# Side-chain replacements in a minibinder against a ferritin-like protein

The target was a ferritin-like domain-containing protein from Alphaproteobacteria.

Target sequence: MGLQSAFRARFLDVLASIYIYNEHRGYTSLDRVLEAVRARCADNPAFIAEVEKHRADEEKHYRMFKRWFELQGRMPLKVDRTCGHIDHFIESVFGCTIDELDTDAIIADGDEFEKLCRVIMITEQRGMEQVEVLLKNPHIRSDKAMKRIFEVVERDEPDHYRPYERWLQANGRRPKPRWRELWTDYWIHKSLMLAKLPAVFINRRNARLTSWPDEDPQAYAI

Starting binder sequence: MIDFNEMSLVLEVVYEEAKENGDDEDEASAKAIKVLRFYSIEKEINGDDYSEDKIIKISKYLLKKL

The predicted pose of the binder on its target:
Amino acid sequence: MGLQSAFRARFLDVLASIYIYNEHRGYTSLDRVLEAVRARCADNPAFIAEVEKHRADEEKHYRMFKRWFELQGRMPLKVDRTCGHIDHFIESVFGCTIDELDTDAIIADGDEFEKLCRVIMITEQRGMEQVEVLLKNPHIRSDKAMKRIFEVVERDEPDHYRPYERWLQANGRRPKPRWRELWTDYWIHKSLMLAKLPAVFINRRNARLTSWPDEDPQAYAI
Amino acid sequence: MIDFNEMSLVLEVVYEEAKENGDDEDEASAKAIKVLRFYSIEKEINGDDYSEDKIIKISKYLLKKL
């Protein structure tokens, strides 16, 4: 490990804390998405397998960020769903938190299932675009472990949106985002970059996790 | 809208300049956030892609205007 400025160290700490939250939120949310996909798309084992891979990749990414923190000798900053792109998107589009999502209603209603697939697709496309930008960042490039994590994420990302896009097309659904969905994505991204990430950065008294969320389901609890 | 690398460069430039001017870490961080907000407004109004040198110059200018 090379020498780091205090700015770089804090910046990477905050960035990784937000990313590990979102990777964990991603794979745990995908467990419920898989429930809906298995029920509704039982005759499409290829699509089920692609969503299973998506979930497995999100868990892999979570574990890589966990390893990065273990190497640093510290726990992530304790953030909440206000740092979650998918959390905001689900709340905006479905009118409830991701934890309150009614899986049975989504299974029963093809329009609701389409909407969920499109939200996931848009979120993953945003993530891919962001990772391409992140790999050019000098602070990320200067940390070999962090750079490696984002290289793996970049390699995996195309497989995270294409299955949903293909399914939407194959089933006569709209694979292109609606204008409201684009507007929602834009404002969530802007809010996270210009308000939430800076707010976490400035709060030098932000608590750290006392347990890992893969070991303690109450790790992010208030 | 600004991208992540613009955001991080603005934050770094202002933080380091404020520290050179005698501010502590908390003061430098607060100024970096304030400048980032003004910078993002400036970028939205002008709409141009800025070179790294111009981003640095605008950031230092906005810091002086706080």

All structures and binding changes were predicted by computation, and none was measured.

## L11Y, E25W and L36V

Together, L11Y, E25W and L36V were predicted to be a large setback relative to the parent, here the starting binder. Binder Leu11 had rested on target Phe7, and binder Leu36 on target Leu194, while binder Glu25 only grazed target Arg204. The new design could not be placed reliably on the target, perhaps because its hydrophobic side chains no longer fitted.

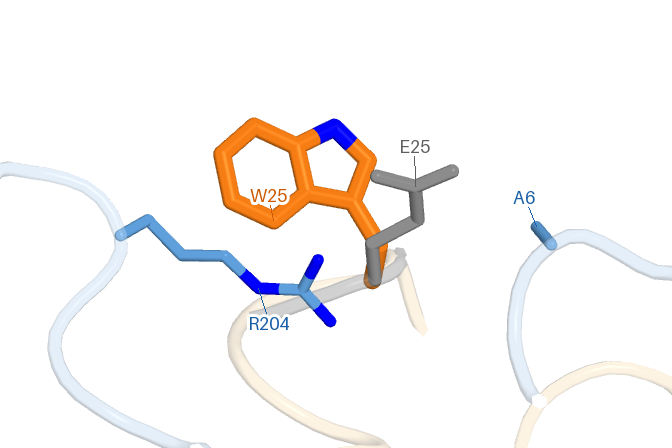
E25W is overlaid on the parent's pose, with the old side chain gray, the new one orange, and target Ala6 and Arg204 blue. Dashes in these pictures mark polar contacts in a single prediction; the text counts only contacts that most of the models share.

## D3K, Y15E and D26A

Once D3K, Y15E and D26A were introduced, predicted binding became much weaker. In the parent, Asp3, Tyr15 and, marginally, Asp26 had met the target's Val133, Phe7 and Arg204, respectively. No dependable complex emerged, but a carboxylate would be a poor substitute for a ring lying against phenylalanine.

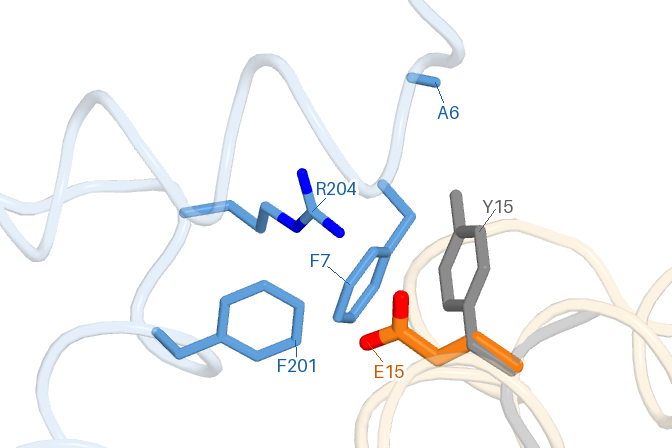
Y15E is superimposed on the parent's pose beside target Ala6, Phe7, Phe201 and Arg204.

## D3E, M7S and E16K

After D3E, M7S and E16K, the binder was expected to hold the target far more loosely than the parent did. Its position became uncertain. Binder Met7 had lain against target Phe11, Met193 and Leu197, and serine was probably too short and polar to cover that greasy patch.

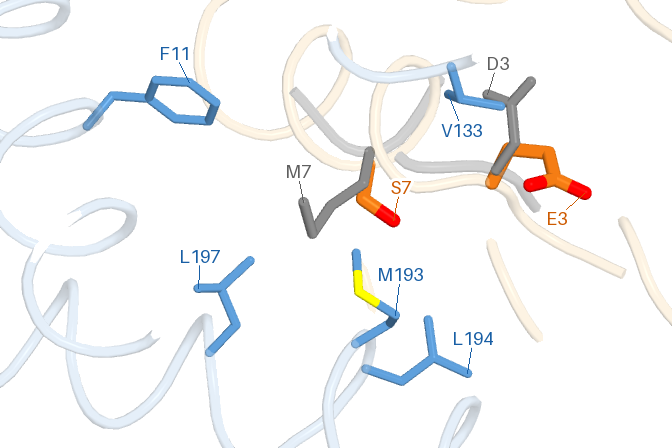
M7S and D3E are shown with target Phe11, Val133, Met193, Leu194 and Leu197.

## M1F, D3M and S8T

The combination of M1F, D3M and S8T was a predicted setback. Binder Phe1 only brushed target Tyr186 and Lys190, where the more flexible methionine had nestled, and binder position 3 lost its hold on target Val133. Binder Thr8 preserved serine's contact with target Phe11 and hydrogen bond to target Asn137. Farther away, binder Leu36 and Ser40 parted from target Leu194.

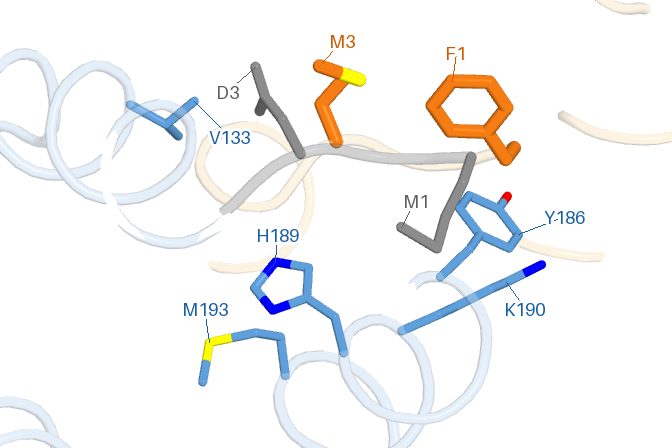
M1F and D3M appear with target Val133, Tyr186, His189, Lys190 and Met193.

## L11Y, Y15F and A30L

With L11Y, Y15F and A30L, the design became a much weaker binder in the prediction. The parent's Leu11 and Tyr15, a turn apart on the first helix, had shared target Phe7. Tyrosine may have crowded this spot, although no trustworthy structure was available to show it.

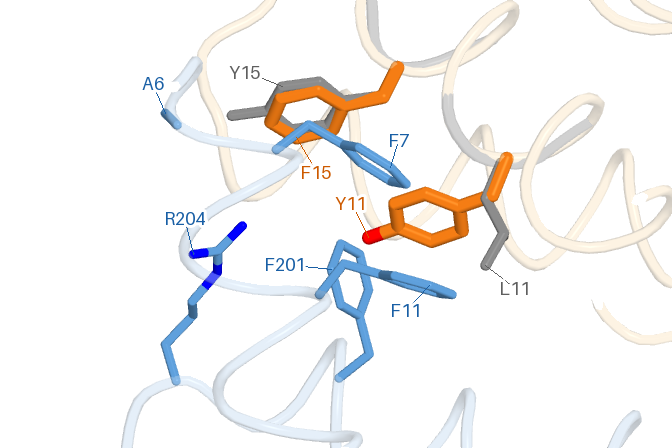
L11Y and Y15F are laid onto the parent's pose near target Ala6, Phe7, Phe11, Phe201 and Arg204.

## M1A and L11Y

After M1A and L11Y, the modelled grip was far looser than the parent's, with no clear binding geometry. Alanine presumably could not reach across target Tyr186, His189 and Lys190 as binder Met1 had. L11Y again accompanied a large loss, though it had not been tested alone.

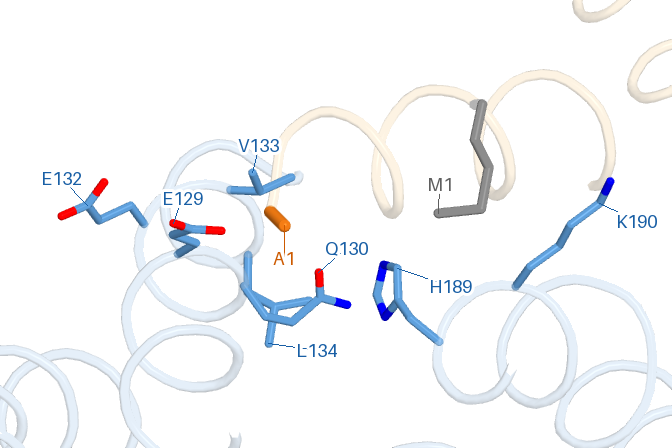
M1A is overlaid on the parent's pose with target Glu129, Gln130, Glu132, Val133, Leu134, His189 and Lys190.

## D3I and A30L

D3I with A30L was computed to be a step backward. Binder Asp3 had leaned on target Val133 from the opening loop, and binder Ala30 had skimmed target Ile202 from the second helix. Larger hydrophobic groups might have suited both neighbours, but the complex was left uncertain and the old contacts did not explain the loss.

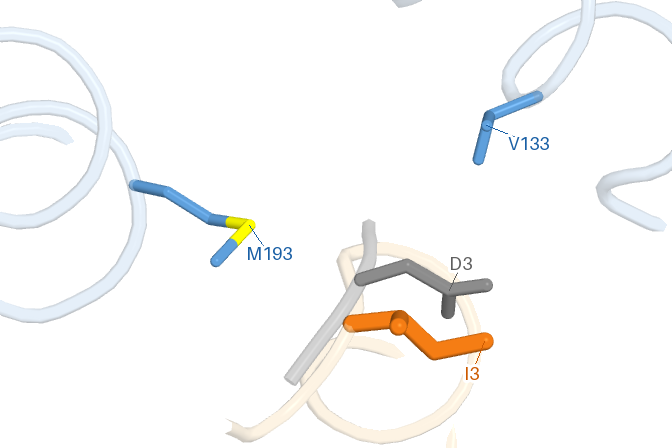
D3I is shown beside target Val133 and Met193.

## I2Q, S8Q and L36Y

Once I2Q, S8Q and L36Y were in place, predicted affinity fell, and the binder had no well-defined placement. Its Ile2 and Leu36 had both touched target Leu194, which may have disfavored more polar partners. Glutamine may also have been too long for the space binder Ser8 occupied by target Phe11 and Asn137. The starting binder remained the parent.

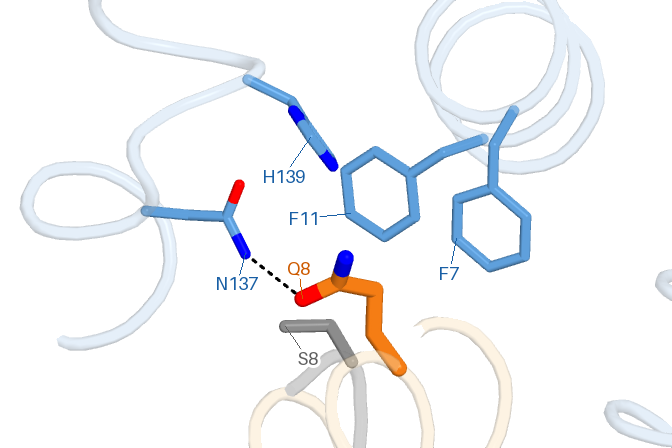
S8Q appears among target Phe7, Phe11, Asn137 and His139.

## E44D and N46D

After E44D and N46D, the binder was predicted to hold the target far more tightly, and this design became the parent. Binder Asp44, on the second helix, kept the salt bridge to target Lys190 with a side chain one methylene shorter. Binder loop residue 46 had no lasting target contact before or after.

Elsewhere, binder Ile2 gained a backbone hydrogen bond to target His189 and contact with target Met193, and binder Met7 reached target Pro198. Binder Leu11 left target Phe7, and binder Ser29 left target Phe201. The shorter bridge may have reseated the binder, but the effects of the replacements were not separated.

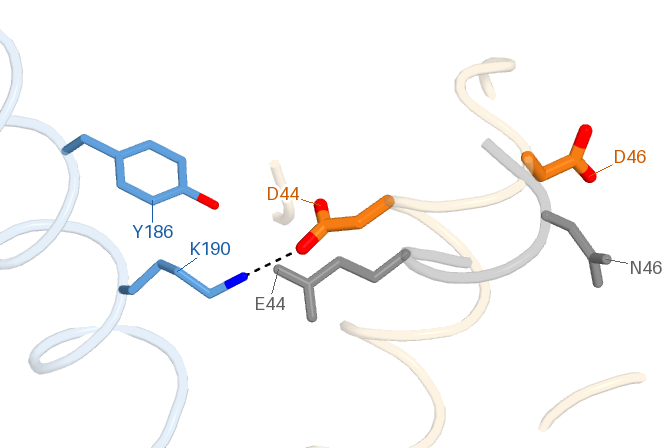
E44D and N46D are shown with target Tyr186 and Lys190.

## M7Y and Y15E

M7Y with Y15E was a large predicted setback against the new parent, and gave no reliable complex. A rigid phenol probably fitted poorly where binder Met7 had conformed to target Met193, Leu197 and Pro198. Binder Tyr15 had by now lain on target Ile202 and hydrogen-bonded to target Arg204. Glutamate could in principle pair with that arginine, but offered little nonpolar surface.

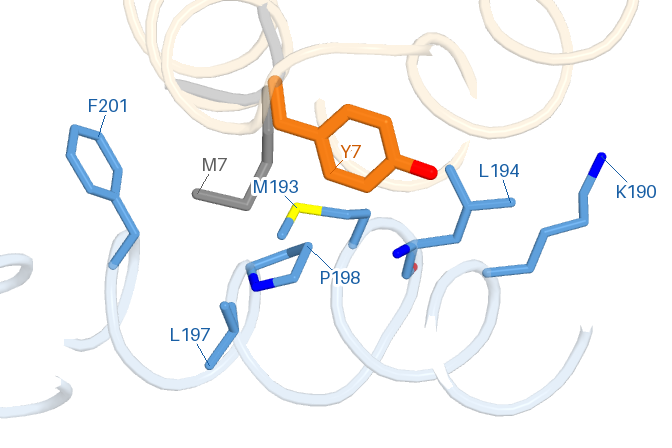
M7Y is superimposed on the parent's pose with target Lys190, Met193, Leu194, Leu197, Pro198 and Phe201.

## M7H and E12V

With M7H and E12V introduced, computed binding became much weaker and the arrangement doubtful. Histidine brought a polar ring to the hydrophobic site of binder Met7, a plausible cause. Valine also shortened binder residue 12, which had rested on target Phe7.

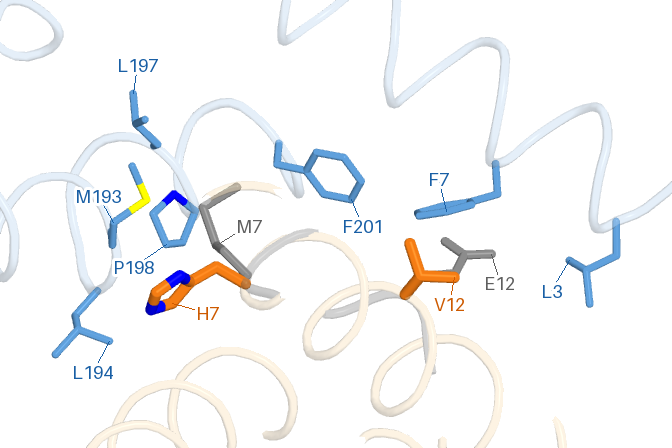
E12V and M7H are laid onto the parent's pose among target Leu3, Phe7, Met193, Leu194, Leu197, Pro198 and Phe201.

## L11S, E16D and L36N

After L11S, E16D and L36N, the expected hold was far looser than the parent's. Binder Leu11 had covered target Pro198 and Phe201, binder Leu36 target Leu194 and Pro198, and binder Glu16 target Leu3. The new contacts could not be established, but small polar groups would likely leave this nonpolar surface poorly covered.

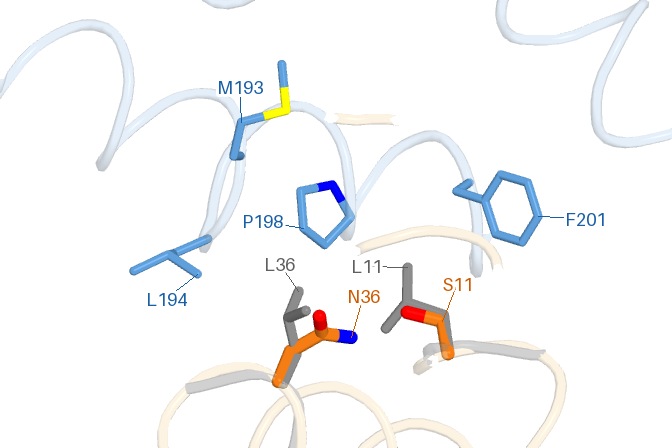
L36N and L11S are overlaid on the parent's pose with target Met193, Leu194, Pro198 and Phe201.

## D3I and E12V

The pairing of D3I and E12V was modelled as a large setback. Binder Val12 kept target Phe7 and added target Phe201, but binder Ile3 only grazed target Val133 and Met193. Nearby, binder Ile2 lost target Met193, and binder Asn5 lost its hydrogen bond to the backbone of target Val133. Disturbance around the opening loop may thus have outweighed the added packing.

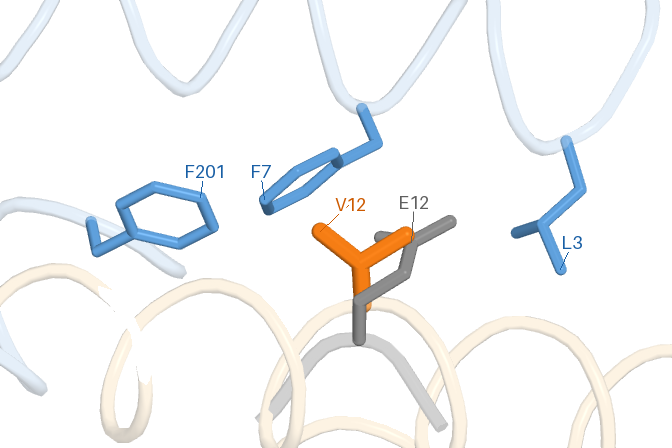
E12V is shown with target Leu3, Phe7 and Phe201.

## D3N, E20K and G47D

Once D3N, E20K and G47D were introduced, the design became a tighter predicted binder and was carried forward as the parent. Binder Asn3, similar to aspartate in size but uncharged, stayed on target Val133. Binder Lys20 and Asp47 made no persistent target contact, while binder Glu25 gained a salt bridge to target Arg205. That bridge may have helped, though the contacts did not reveal which replacement brought it about.

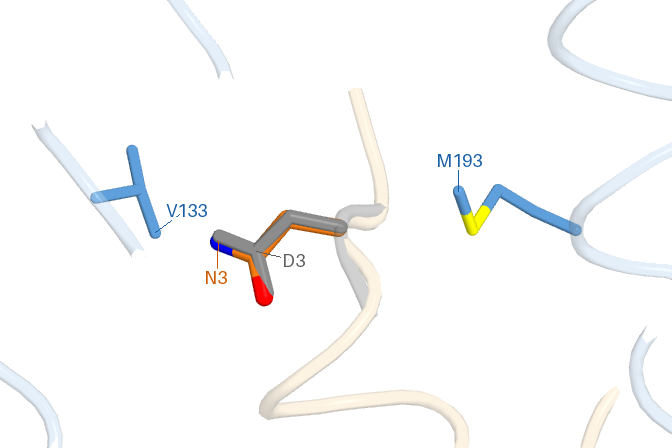
D3N appears beside target Val133 and Met193.

## M1W, S8W and E12I

After M1W, S8W and E12I, the binder was predicted to hold on far more loosely than the parent, with no settled orientation. Binder Ser8 had been tucked against target Phe7, Phe11 and Phe201, probably leaving too little room for an indole. Isoleucine also could not reproduce the salt bridge from binder Glu12 to target Arg204.

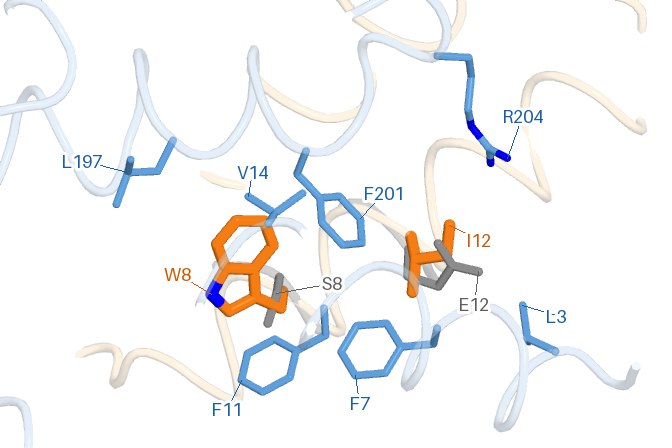
S8W and E12I are shown with target Leu3, Phe7, Phe11, Val14, Leu197, Phe201 and Arg204.

## M7K, L36V and K54E

M7K, L36V and K54E amounted to a large computed setback, without a credible complex. Lysine would have brought a charge into the nonpolar site of binder Met7, and valine would have shortened the reach of binder residue 36 toward target Leu194 and Pro198. Binder Lys54 had not engaged the target consistently.

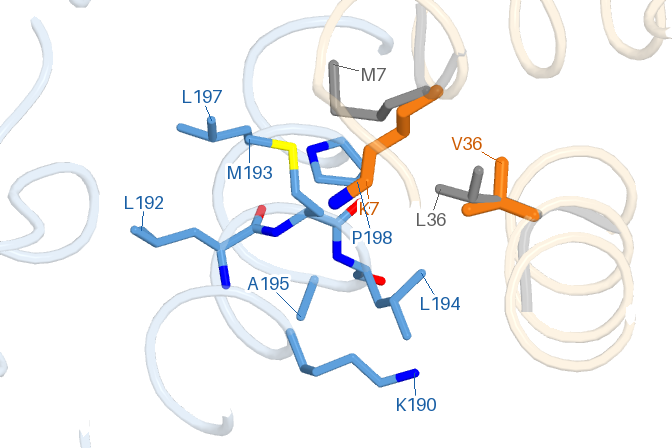
M7K and L36V are laid onto the parent's pose with target Lys190, Leu192, Met193, Leu194, Ala195, Leu197 and Pro198.

## E12F, E42I and E52M

With E12F, E42I and E52M, predicted binding became much tighter, and the replacements were kept. Binder Phe12 gave up glutamate's salt bridge to target Arg204 but spread across target Leu3, Ala6, Phe7 and Phe201, a patch well suited to an aromatic ring. On the third helix, binder Met52 settled on target Pro138, which glutamate had only brushed. Binder Ile42 made no stable target contact. The added hydrophobic packing plausibly explained the gain, though no replacement was isolated.

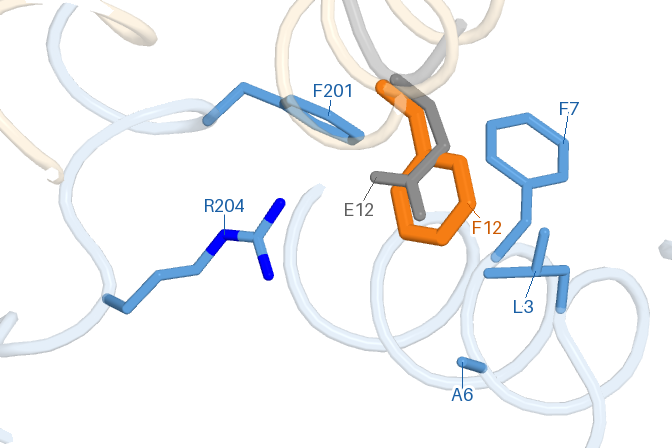
E12F appears among target Leu3, Ala6, Phe7, Phe201 and Arg204.

## The accumulated replacements

This last design was the best overall, predicted to bind far better than the start. It carried D3N, E12F, E20K, E42I, E44D, N46D, G47D and E52M.

Final binder sequence: MINFNEMSLVLFVVYEEAKKNGDDEDEASAKAIKVLRFYSIIKDIDDDDYSMDKIIKISKYLLKKL

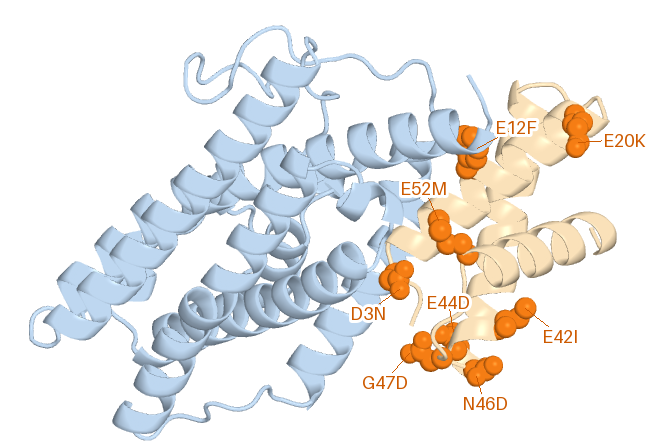
The whole final complex is shown with the target pale blue, the binder pale orange and the side chains that differ from the start as orange spheres.

## What the predictions favored

The predictions favored a hydrophobic face on the binder's first helix. Binder Phe4, never replaced, lay among target Phe11, Val14, Leu15, Ile18, Leu134, Met193 and Leu197. The binder's face continued with a flexible methionine at 7, a small serine at 8, leucine at 11, phenylalanine at 12 and tyrosine at 15, supported by its Met1, Ile2, Leu36 and Met52.

Polar contacts bordered this core. The binder's Asn5 hydrogen-bonded to target Val133 and Asn137, and its Glu25, Asp44 and Asp49 paired with target Arg205, Lys190 and Lys136, respectively. Asparagine suited binder position 3, where longer or hydrophobic residues appeared only in weaker predicted binders.

Because replacements always came in groups, each preference remained an inference. The predictions argued against polar, charged or aromatic substitutes for binder Met7, added bulk at binder position 8, glutamate at 15, and giving up the binder's Met1, Leu11 or Leu36.